# Designing a minibinder for the F-box protein PP2-B12

A tryptophan sits in a loop just before one of the strands of PP2-B12, a putative F-box protein from rosid plants. Its broad indole ring offers both a surface to pack against and a hydrogen bond donor. The site around it is the target of a 67-residue minibinder.

Target sequence: MGNENVFVGLPDECVAHVISFTTPADACRLTAVCKTLNSIADSDAVWDRFLPSDHLSILSTSPTSIPSSPSKKALYMALSHRPIIIDHGRKSFQLERMSGKKCYMLSARDLTIIWGPNPEYWEWKNLPDSRFEEVAELLAVCWLEIHGMIESHKLSSNTEYGAYLVFKMREGNQSGFSVRGLVVKNAEERRDGWLEIEMGRLFVSAHQLQQLHMTLKEVERLHWKRGLIVQGIELRPSNITI

Starting binder: MKRLLQGLDIQIYSSKDFPKEKELLKEYQKEAQEFPEENKPSPDDDDDDEFPKLMKKFYKKWEKRME

This is the structural model for those sequences.
């Protein structure tokens, strides 16, 4: 928007309504115009619509209190700035800053890891670079099988989601097992130094109750596998990185 | 859904009976943990094919239940 206000002649409430049907990114671009549009684009009437309708319910499951915010925009920015731990430590939640779409990570404790409860095969440990209290380290299994599940109503509707295994490999004690070599070859590095591999993509519709089911298995070759360290599975819109 | 690498099967899919599927996975995990001691792998069994065969049979049972 240059120097011209394309909303000339409209009441402020109509302008806010129009802006609230755009995106958080669009509302932020509009703050570069005249002071009237800036105050409207920053208003609670606009930003309340950008927040997920269930955001208070999501936040109620967080073990960490979220400081009160002076505005709905400030709350939105806080929820988009970094992930928050939710679901009693089992998941994290974050808004994608430009679109307001929901992103989750399922912690290793929220996954079903076959043999995961057996300390001969899996070790549950605290690592300082994980967002979660525990990550799962594969000591050794011949039957590798991991499941993650999330109900689609938790996600943003009409959105293609990608699921990403978030992992790293144990230093110094890793071997050339097929899991290590194959997973590392296809992995991309995250900002926090963990690796990720895309597990797949699925469209989430507005009108169907579904469950997204992610699986990782190596059960055709039954040699012993070692050294995989799982932080979790991240779900985010498929064309973004957070 | 796609398989990305040799032997490593990575999938994402949609299912319709969410509470039941989650409970079935919990039962699956529990039964796998209760695998009998005589079938459990050990260092002395590195030539033993019995555990992989038993585990594949066990998995096929659960695959049908989870269809």
């Amino acid at each position: 928007m240059g120097n011209e206000n394309v909303f000339v002649g409209l009441p402020d409430e109509c302008v806010a309504h129009v802006i609230s049907f755009t995106t958080p990114a669009d509302a932020c671009r509009l703050t570069a115009v005249c002071k009237t549009l800036n105050s409207i684009a920053d208003s609670d009437a606009v930003w309340d619509r950008f927040l997920p309708s269930d955001h208070l319910s999501i936040l109620s499951t967080s073990p960490t209190s979220i400081p009160s915010s002076p505005s709905k925009k400030a709350l939105y920015m806080a929820l988009s700035h970094r992930p928050i731990i939710i679901d009693h430590g089992r998941k994290s939640f974050q808004l994608e800053r430009m679109s307001g779409k929901k992103c989750y990570m399922l912690s290793a404790r929220d996954l079903t890891i076959i043999w995961g409860p057996n300390p001969e095969y899996w070790e549950w440990k605290n690592l300082p670079d994980s967002r979660f209290e525990e990550v799962a380290e594969l000591l050794a299994v011949c039957w590798l099988e991991i499941h993650g599940m999330i109900e689609s109503h938790k996600l943003s509707s009409n959105t293609e989601y990608g699921a990403y295994l978030v992992f790293k490999m144990r230093e110094g004690n890793q071997s050339g097992f097929s899991v290590r070599g194959l997973v590392v070859k296809n992995a991309e590095e995250r900002r926090d130094g963990w690796l990720e591999i895309e597990m797949g993509r699925l469209f989430v519709s507005a009108h169907q109750l579904q469950q997204l089911h992610m699986t990782l298995k190596e059960v055709e070759r039954l040699h012993w596998k070692r050294g995989l360290i799982v932080q979790g599975i991240e779900l985010r819109p498929s064309n973004i990185t957070i | 859904m796609k398989r990305l690498l040799q032997g490593l099967d990575i999938q994402i899919y949609s299912s319709k009976d969410f509470p039941k599927e989650k409970e079935l996975l919990k039962e699956y995990q529990k039964e796998a943990q209760e695998f009998p001691e005589e079938n459990k792998p050990s260092p002395d069994d590195d030539d033993d094919d019995e555990f992989p065969k038993l585990m594949k049979k066990f998995y096929k049972k659960w695959e049908k239940r989870m269809e």

That tryptophan is the target's W143, and the binder's second helix rests against it. The binder's first helix lies across the target's I114, E145 and H147, while its second strand pairs with the target strand running from Q211 to K217. Throughout, residues numbered up to 67 are the binder's, and those above 100 are the target's.

Each step edits the parent sequence, meaning the best design so far. Every structure and every gain, loss or tie described here is a computed estimate, with no measurement behind it.

Step 1. What does Q33M do in the first helix? Prediction: affinity is about the same, and the parent sequence stays. Methionine keeps glutamine's contacts with the target's W115 and P117 and also reaches N118. The two side chains are similarly long and flexible, which may make them interchangeable in this pose.

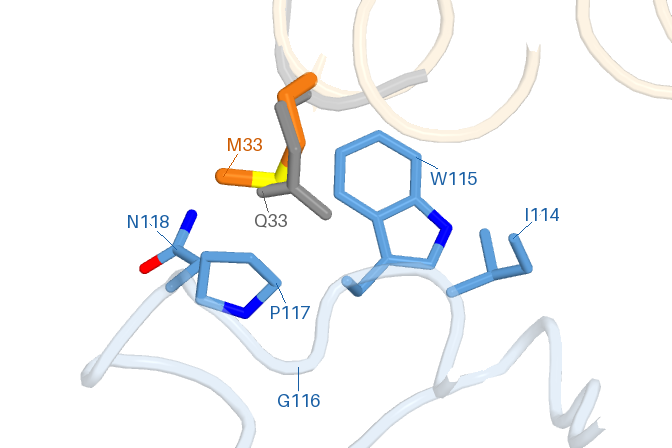
Q33M, with the old side chain in gray, the new one in orange and target residues I114 through N118 in blue. These views use one predicted model apiece and draw its polar contacts as dashes; a bond that most other predictions lack is treated as absent in the text.

Step 2. What happens when Y28F removes a hydroxyl from the first helix? Prediction: affinity falls. Tyrosine lies against the target's I114 and E145 and hydrogen bonds to E145. Phenylalanine cannot make that bond, a likely reason for the loss, although the variant's placement is too uncertain to confirm it.

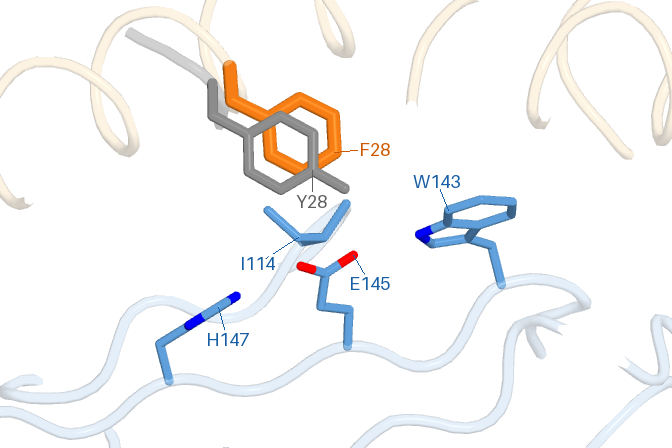
Y28F beside the target's I114, W143, E145 and H147.

Step 3. How do Q6N, in the loop between the binder's strands, and L25Y, in the first helix, fare together? Prediction: affinity is lower. Asparagine settles against the target's L182, which glutamine only grazes, and tyrosine adds H213 to leucine's contacts with H147 and M149. These added contacts do not explain the decline, and neither edit can be singled out.

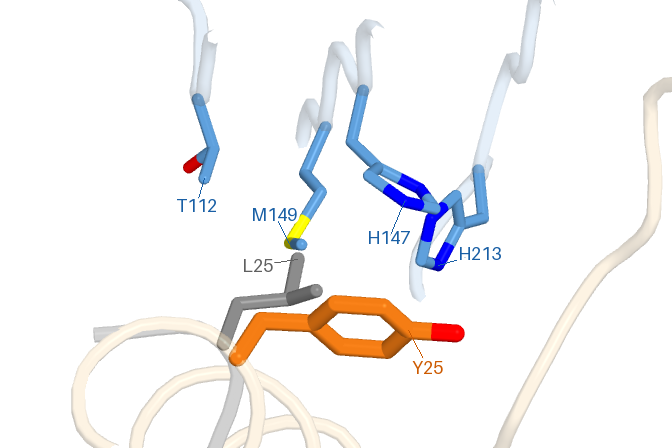
L25Y with the target's T112, H147, M149 and H213.

Step 4. Does Q11E, which puts a charge on the second strand, matter? Prediction: affinity is essentially unchanged, so the edit is not kept. Both residues pair with the target's T215 through the backbone, an interaction that a similarly sized side chain can plausibly leave undisturbed.

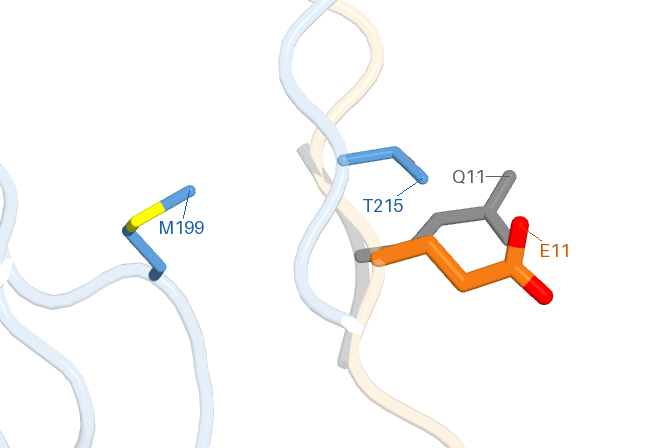
Q11E near the target's M199 and T215.

Step 5. What about P52W in the second helix? Prediction: affinity holds roughly level, and proline stays. Tryptophan keeps the contact with the target's L222 and extends to C142 and W143. Meanwhile, the binder's F51 leaves C142 and S14 loses its hydrogen bond to Q210, so gains and losses may cancel.

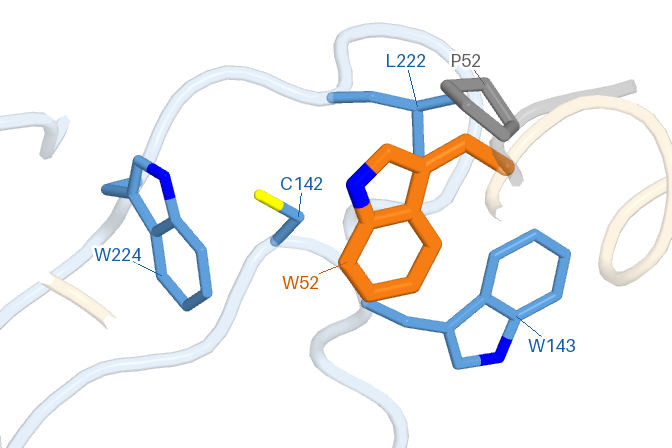
P52W alongside the target's C142, W143, L222 and W224.

Step 6. How does the first helix respond to Q29L? Prediction: affinity rises, and this becomes the parent sequence. Glutamine touches the target's T112, I114 and P117 and hydrogen bonds to the I113 backbone, whereas leucine sits against T112 and H147. Elsewhere, the binder's A32 meets I114 and K22 forms a salt bridge with E151. A nonpolar, helix-friendly residue may seat this helix well enough to outweigh the lost bond.

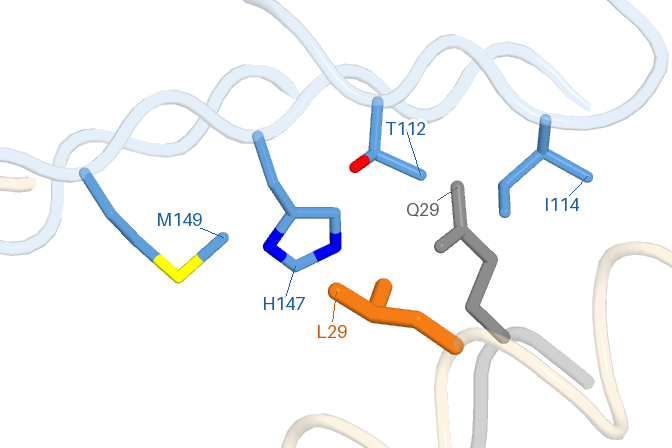
Q29L near the target's T112, I114, H147 and M149, with the old binder overlaid on the new pose.

Step 7. What follows from F58M in the second helix? Prediction: affinity drops. Phenylalanine leans on the target's W143, while methionine finds no lasting partner, and the binder's A32 also loses touch with I114 and W143. A flat, rigid ring probably suits the indole better than a flexible chain does.

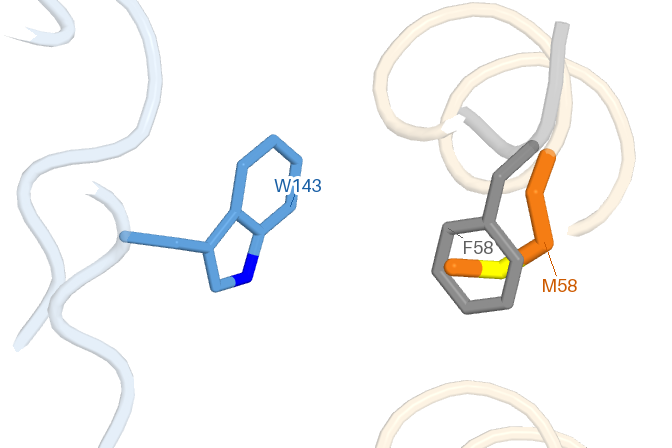
F58M next to the target's W143.

Step 8. What if A32S in the first helix is paired with Y59D in the second? Prediction: affinity falls sharply. In the parent sequence, A32 nestles against the target's I114 and W143, while Y59 contacts W143 and V219 and hydrogen bonds to W143 and E145. The variant cannot be placed reliably. Serine adds polarity at a nonpolar contact, and aspartate replaces a ring with a charge that E145 could repel, so either may contribute.

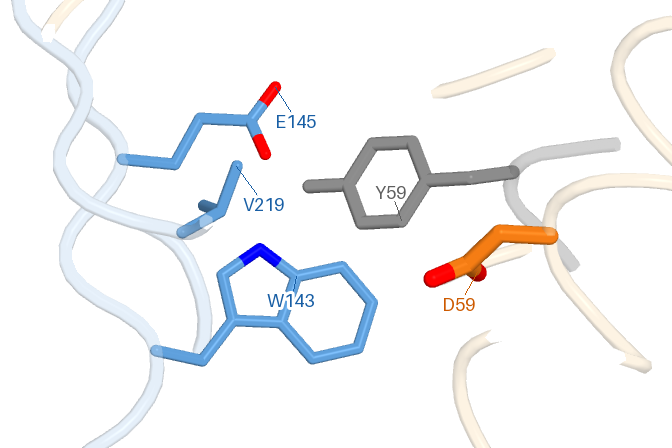
Y59D by the target's W143, E145 and V219, with the variant overlaid on the earlier pose.

Step 9. What comes of G7W in the loop between the strands, with Y13Q on the second strand? Prediction: affinity is much lower. G7 only brushes the target's K217 and E218, while Y13 pairs with the H213 backbone and also packs and hydrogen bonds against that residue. No dependable pose emerges for the variant. The turn may need glycine's flexibility, H213 may favor an aromatic neighbor, or both.

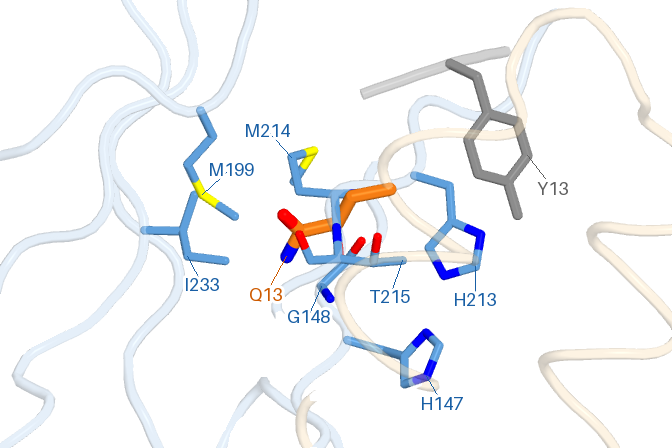
Y13Q near the target's H147, H213 and T215, with the variant overlaid on the earlier pose.

Step 10. How does the second strand take L8M and I10Q? Prediction: affinity drops steeply. Leucine touches the target's F177, L216 and E218, but methionine retains only L216. Glutamine still meets M199 and L216, placing a polar amide against greasy side chains, and farther along the strand S15 loses its backbone bond to Q211. Poorer nonpolar packing is a plausible cause, though each edit's share is unknown.

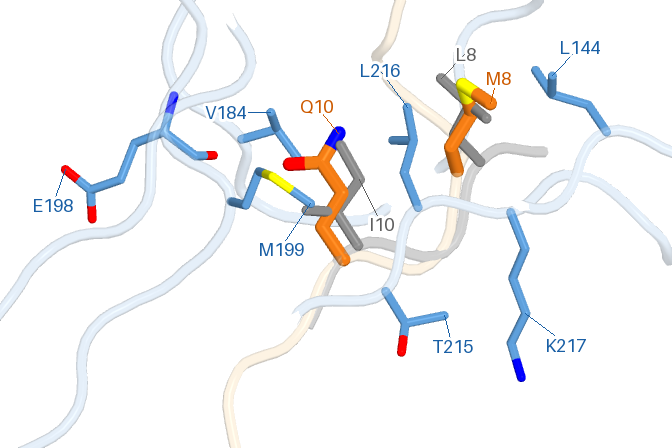
L8M and I10Q with target residues including M199, L216 and K217.

Step 11. What is the effect of L5P in the first strand plus P41A in the loop between the helices? Prediction: affinity is far lower. P41 fits against the target's W115, C142 and W224 and makes a backbone hydrogen bond to Y121; alanine merely skims W224. The new proline at position 5 contacts L182 but removes a backbone donor, which could disturb the strand. Both edits are suspects.

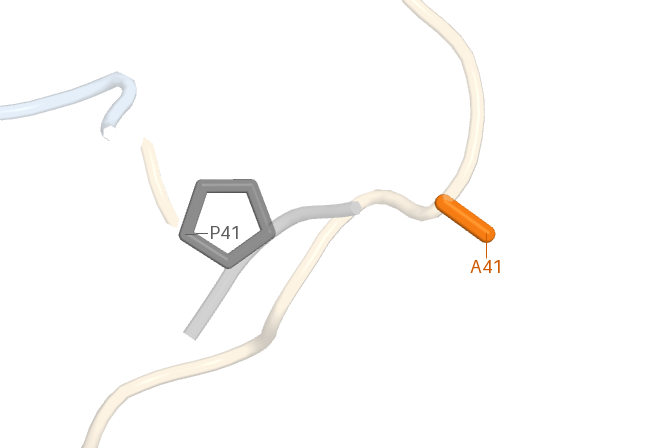
P41A, with the old binder overlaid on the new pose and no target residue near enough to draw.

Step 12. Where does L25D in the first helix lead? Prediction: affinity falls a long way. Leucine rests on the target's M149 and H213, and the variant has no trustworthy pose. Aspartate is short, costly to shield from water and a poor helix former, any of which could matter here.

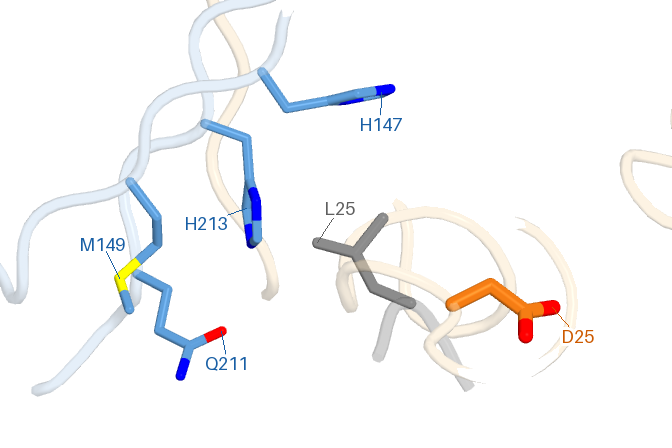
L25D beside the target's H147, M149, Q211 and H213.

Step 13. What does P41I do on its own? Prediction: affinity goes down. Isoleucine keeps the target's W115 and C142 but gives up W224 and the backbone bond to Y121, and the neighboring K40 slips off W115. Being nonpolar seems insufficient, perhaps because proline's ring also shapes the binder's loop.

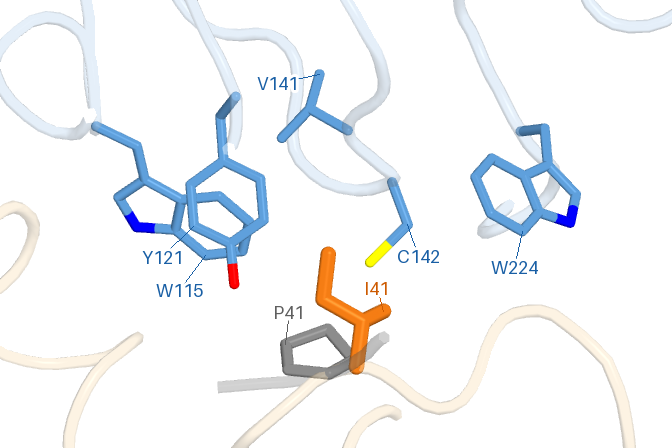
P41I among the target's W115, Y121, C142 and W224.

Step 14. What does Q6L bring to the loop between the strands? Prediction: affinity is higher, and the edit joins the parent sequence. Glutamine contacts the target's polar S178, whereas leucine lies against L182 and V183, a likely better match for a nonpolar side chain. Asparagine also reaches L182 in step 3, but it is polar and arrives with another edit.

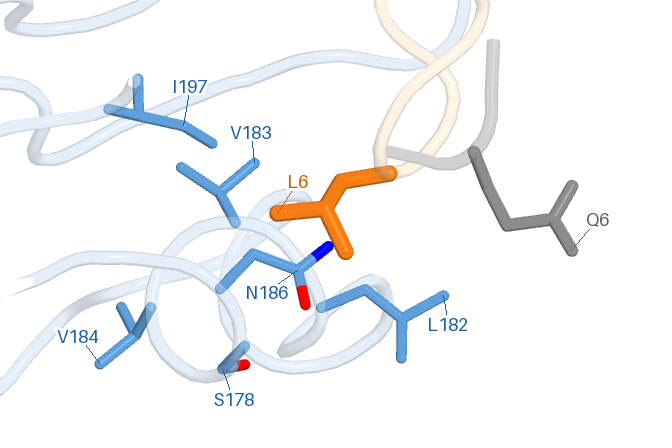
Q6L with target residues including S178, L182, V183 and I197.

Step 15. How does the loop between the helices handle P43K? Prediction: affinity declines sharply. Both side chains touch the target's W224, and the binder's F35 loses its backbone bond to W115, but the contacts hardly explain so large an effect. A looser loop, or a positive charge near the target's R226, could be responsible.

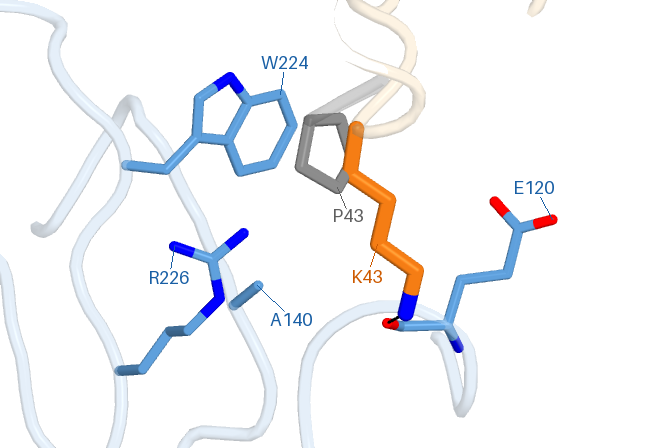
P43K near the target's E120, A140, W224 and R226.

Step 16. What happens with Q33F in the first helix? Prediction: affinity is much lower. In this parent sequence, glutamine hydrogen bonds to the backbone of the target's I113 and W115. Phenylalanine touches T112, I114 and P117 but cannot replace those bonds, and A32 loses I114. The methionine tolerated in step 1 is more flexible and replaces a glutamine not yet making these bonds, which may account for the difference.

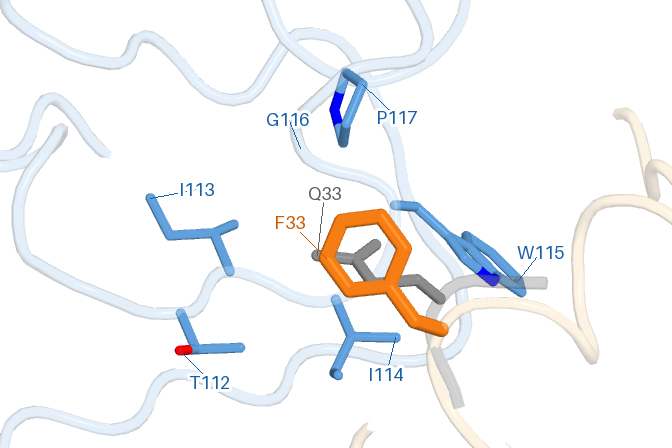
Q33F along the target's loop from T112 to P117.

Step 17. What do the loop edits P41V and P43W produce together? Prediction: affinity falls steeply. Valine holds none of proline's contacts with the target's W115, Y121, C142 and W224, while tryptophan at position 43 still meets W224. The binder's F35 and K40 also lose interactions with W115. The edits cannot be separated, but the result fits a loop that relies on its prolines for shape.

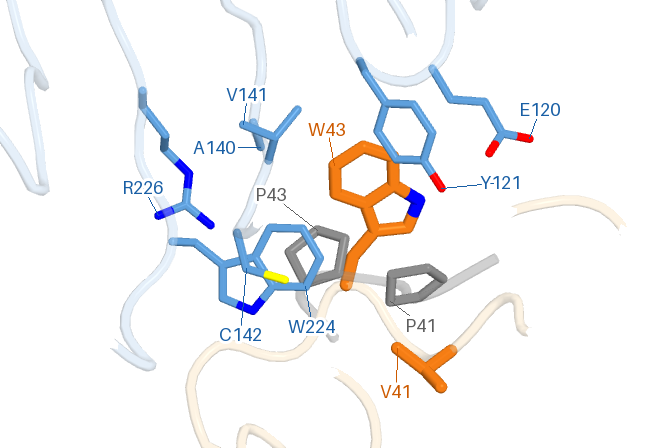
P41V and P43W with target residues including Y121, C142 and W224.

Step 18. How do I10F and I12V play out on the second strand? Prediction: affinity rises, and both edits are kept. Phenylalanine retains the target's M199 and L216 and reaches L165 and I197. Valine keeps G200 and M214 while trading R201 and L202 for M199. The larger ring may cover this nonpolar patch more fully, with valine making room, but the gain belongs to the pair.

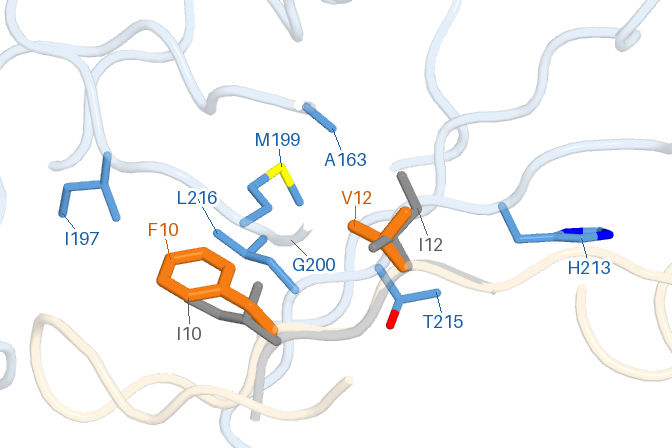
I10F and I12V with target residues including I197, M199, G200 and L216.

The best design carries Q6L, I10F, I12V and Q29L, and its predicted affinity is far higher than that of the starting binder. Its interface is modelled with confidence.

Final binder: MKRLLLGLDFQVYSSKDFPKEKELLKEYLKEAQEFPEENKPSPDDDDDDEFPKLMKKFYKKWEKRME

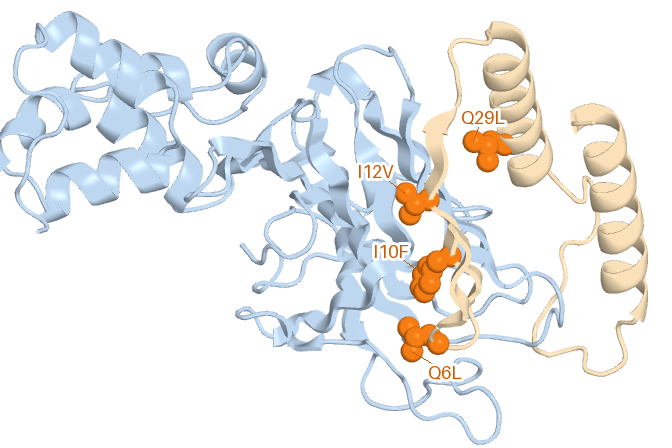
The whole final complex, with the target in pale blue, the binder in pale orange and side chains that differ from the start as orange spheres.

So what does this target want from a binder? The predictions favor a strand whose backbone, at positions 9, 11, 13 and 15, pairs with the target's K217, T215, H213 and Q211. Nonpolar side chains at 8, 10 and 12 cover the patch around the target's M199 and L216, with phenylalanine at 10 and valine at 12 the best combination tried. Leucine is preferred at position 6, though its partner shifts to F167 in the final model.

Around the target's W143 and E145, the predictions favor aromatic residues: phenylalanine at 58, and tyrosines at 28 and 59 that can hydrogen bond to the glutamate. The first helix does best with leucines at 25 and 29, a small alanine at 32 and a glutamine at 33 that reaches the target's backbone. The evidence for 32 and 59 comes only from a paired edit, as does the case for keeping G7 and Y13. Prolines at 41 and 43 suit the surface around the target's W224.

The changes to avoid, by these predictions, are replacing those loop prolines, putting polar or charged groups on the nonpolar contacts, and trading the hydrogen bonding side chains at 28 or 33 for phenylalanine.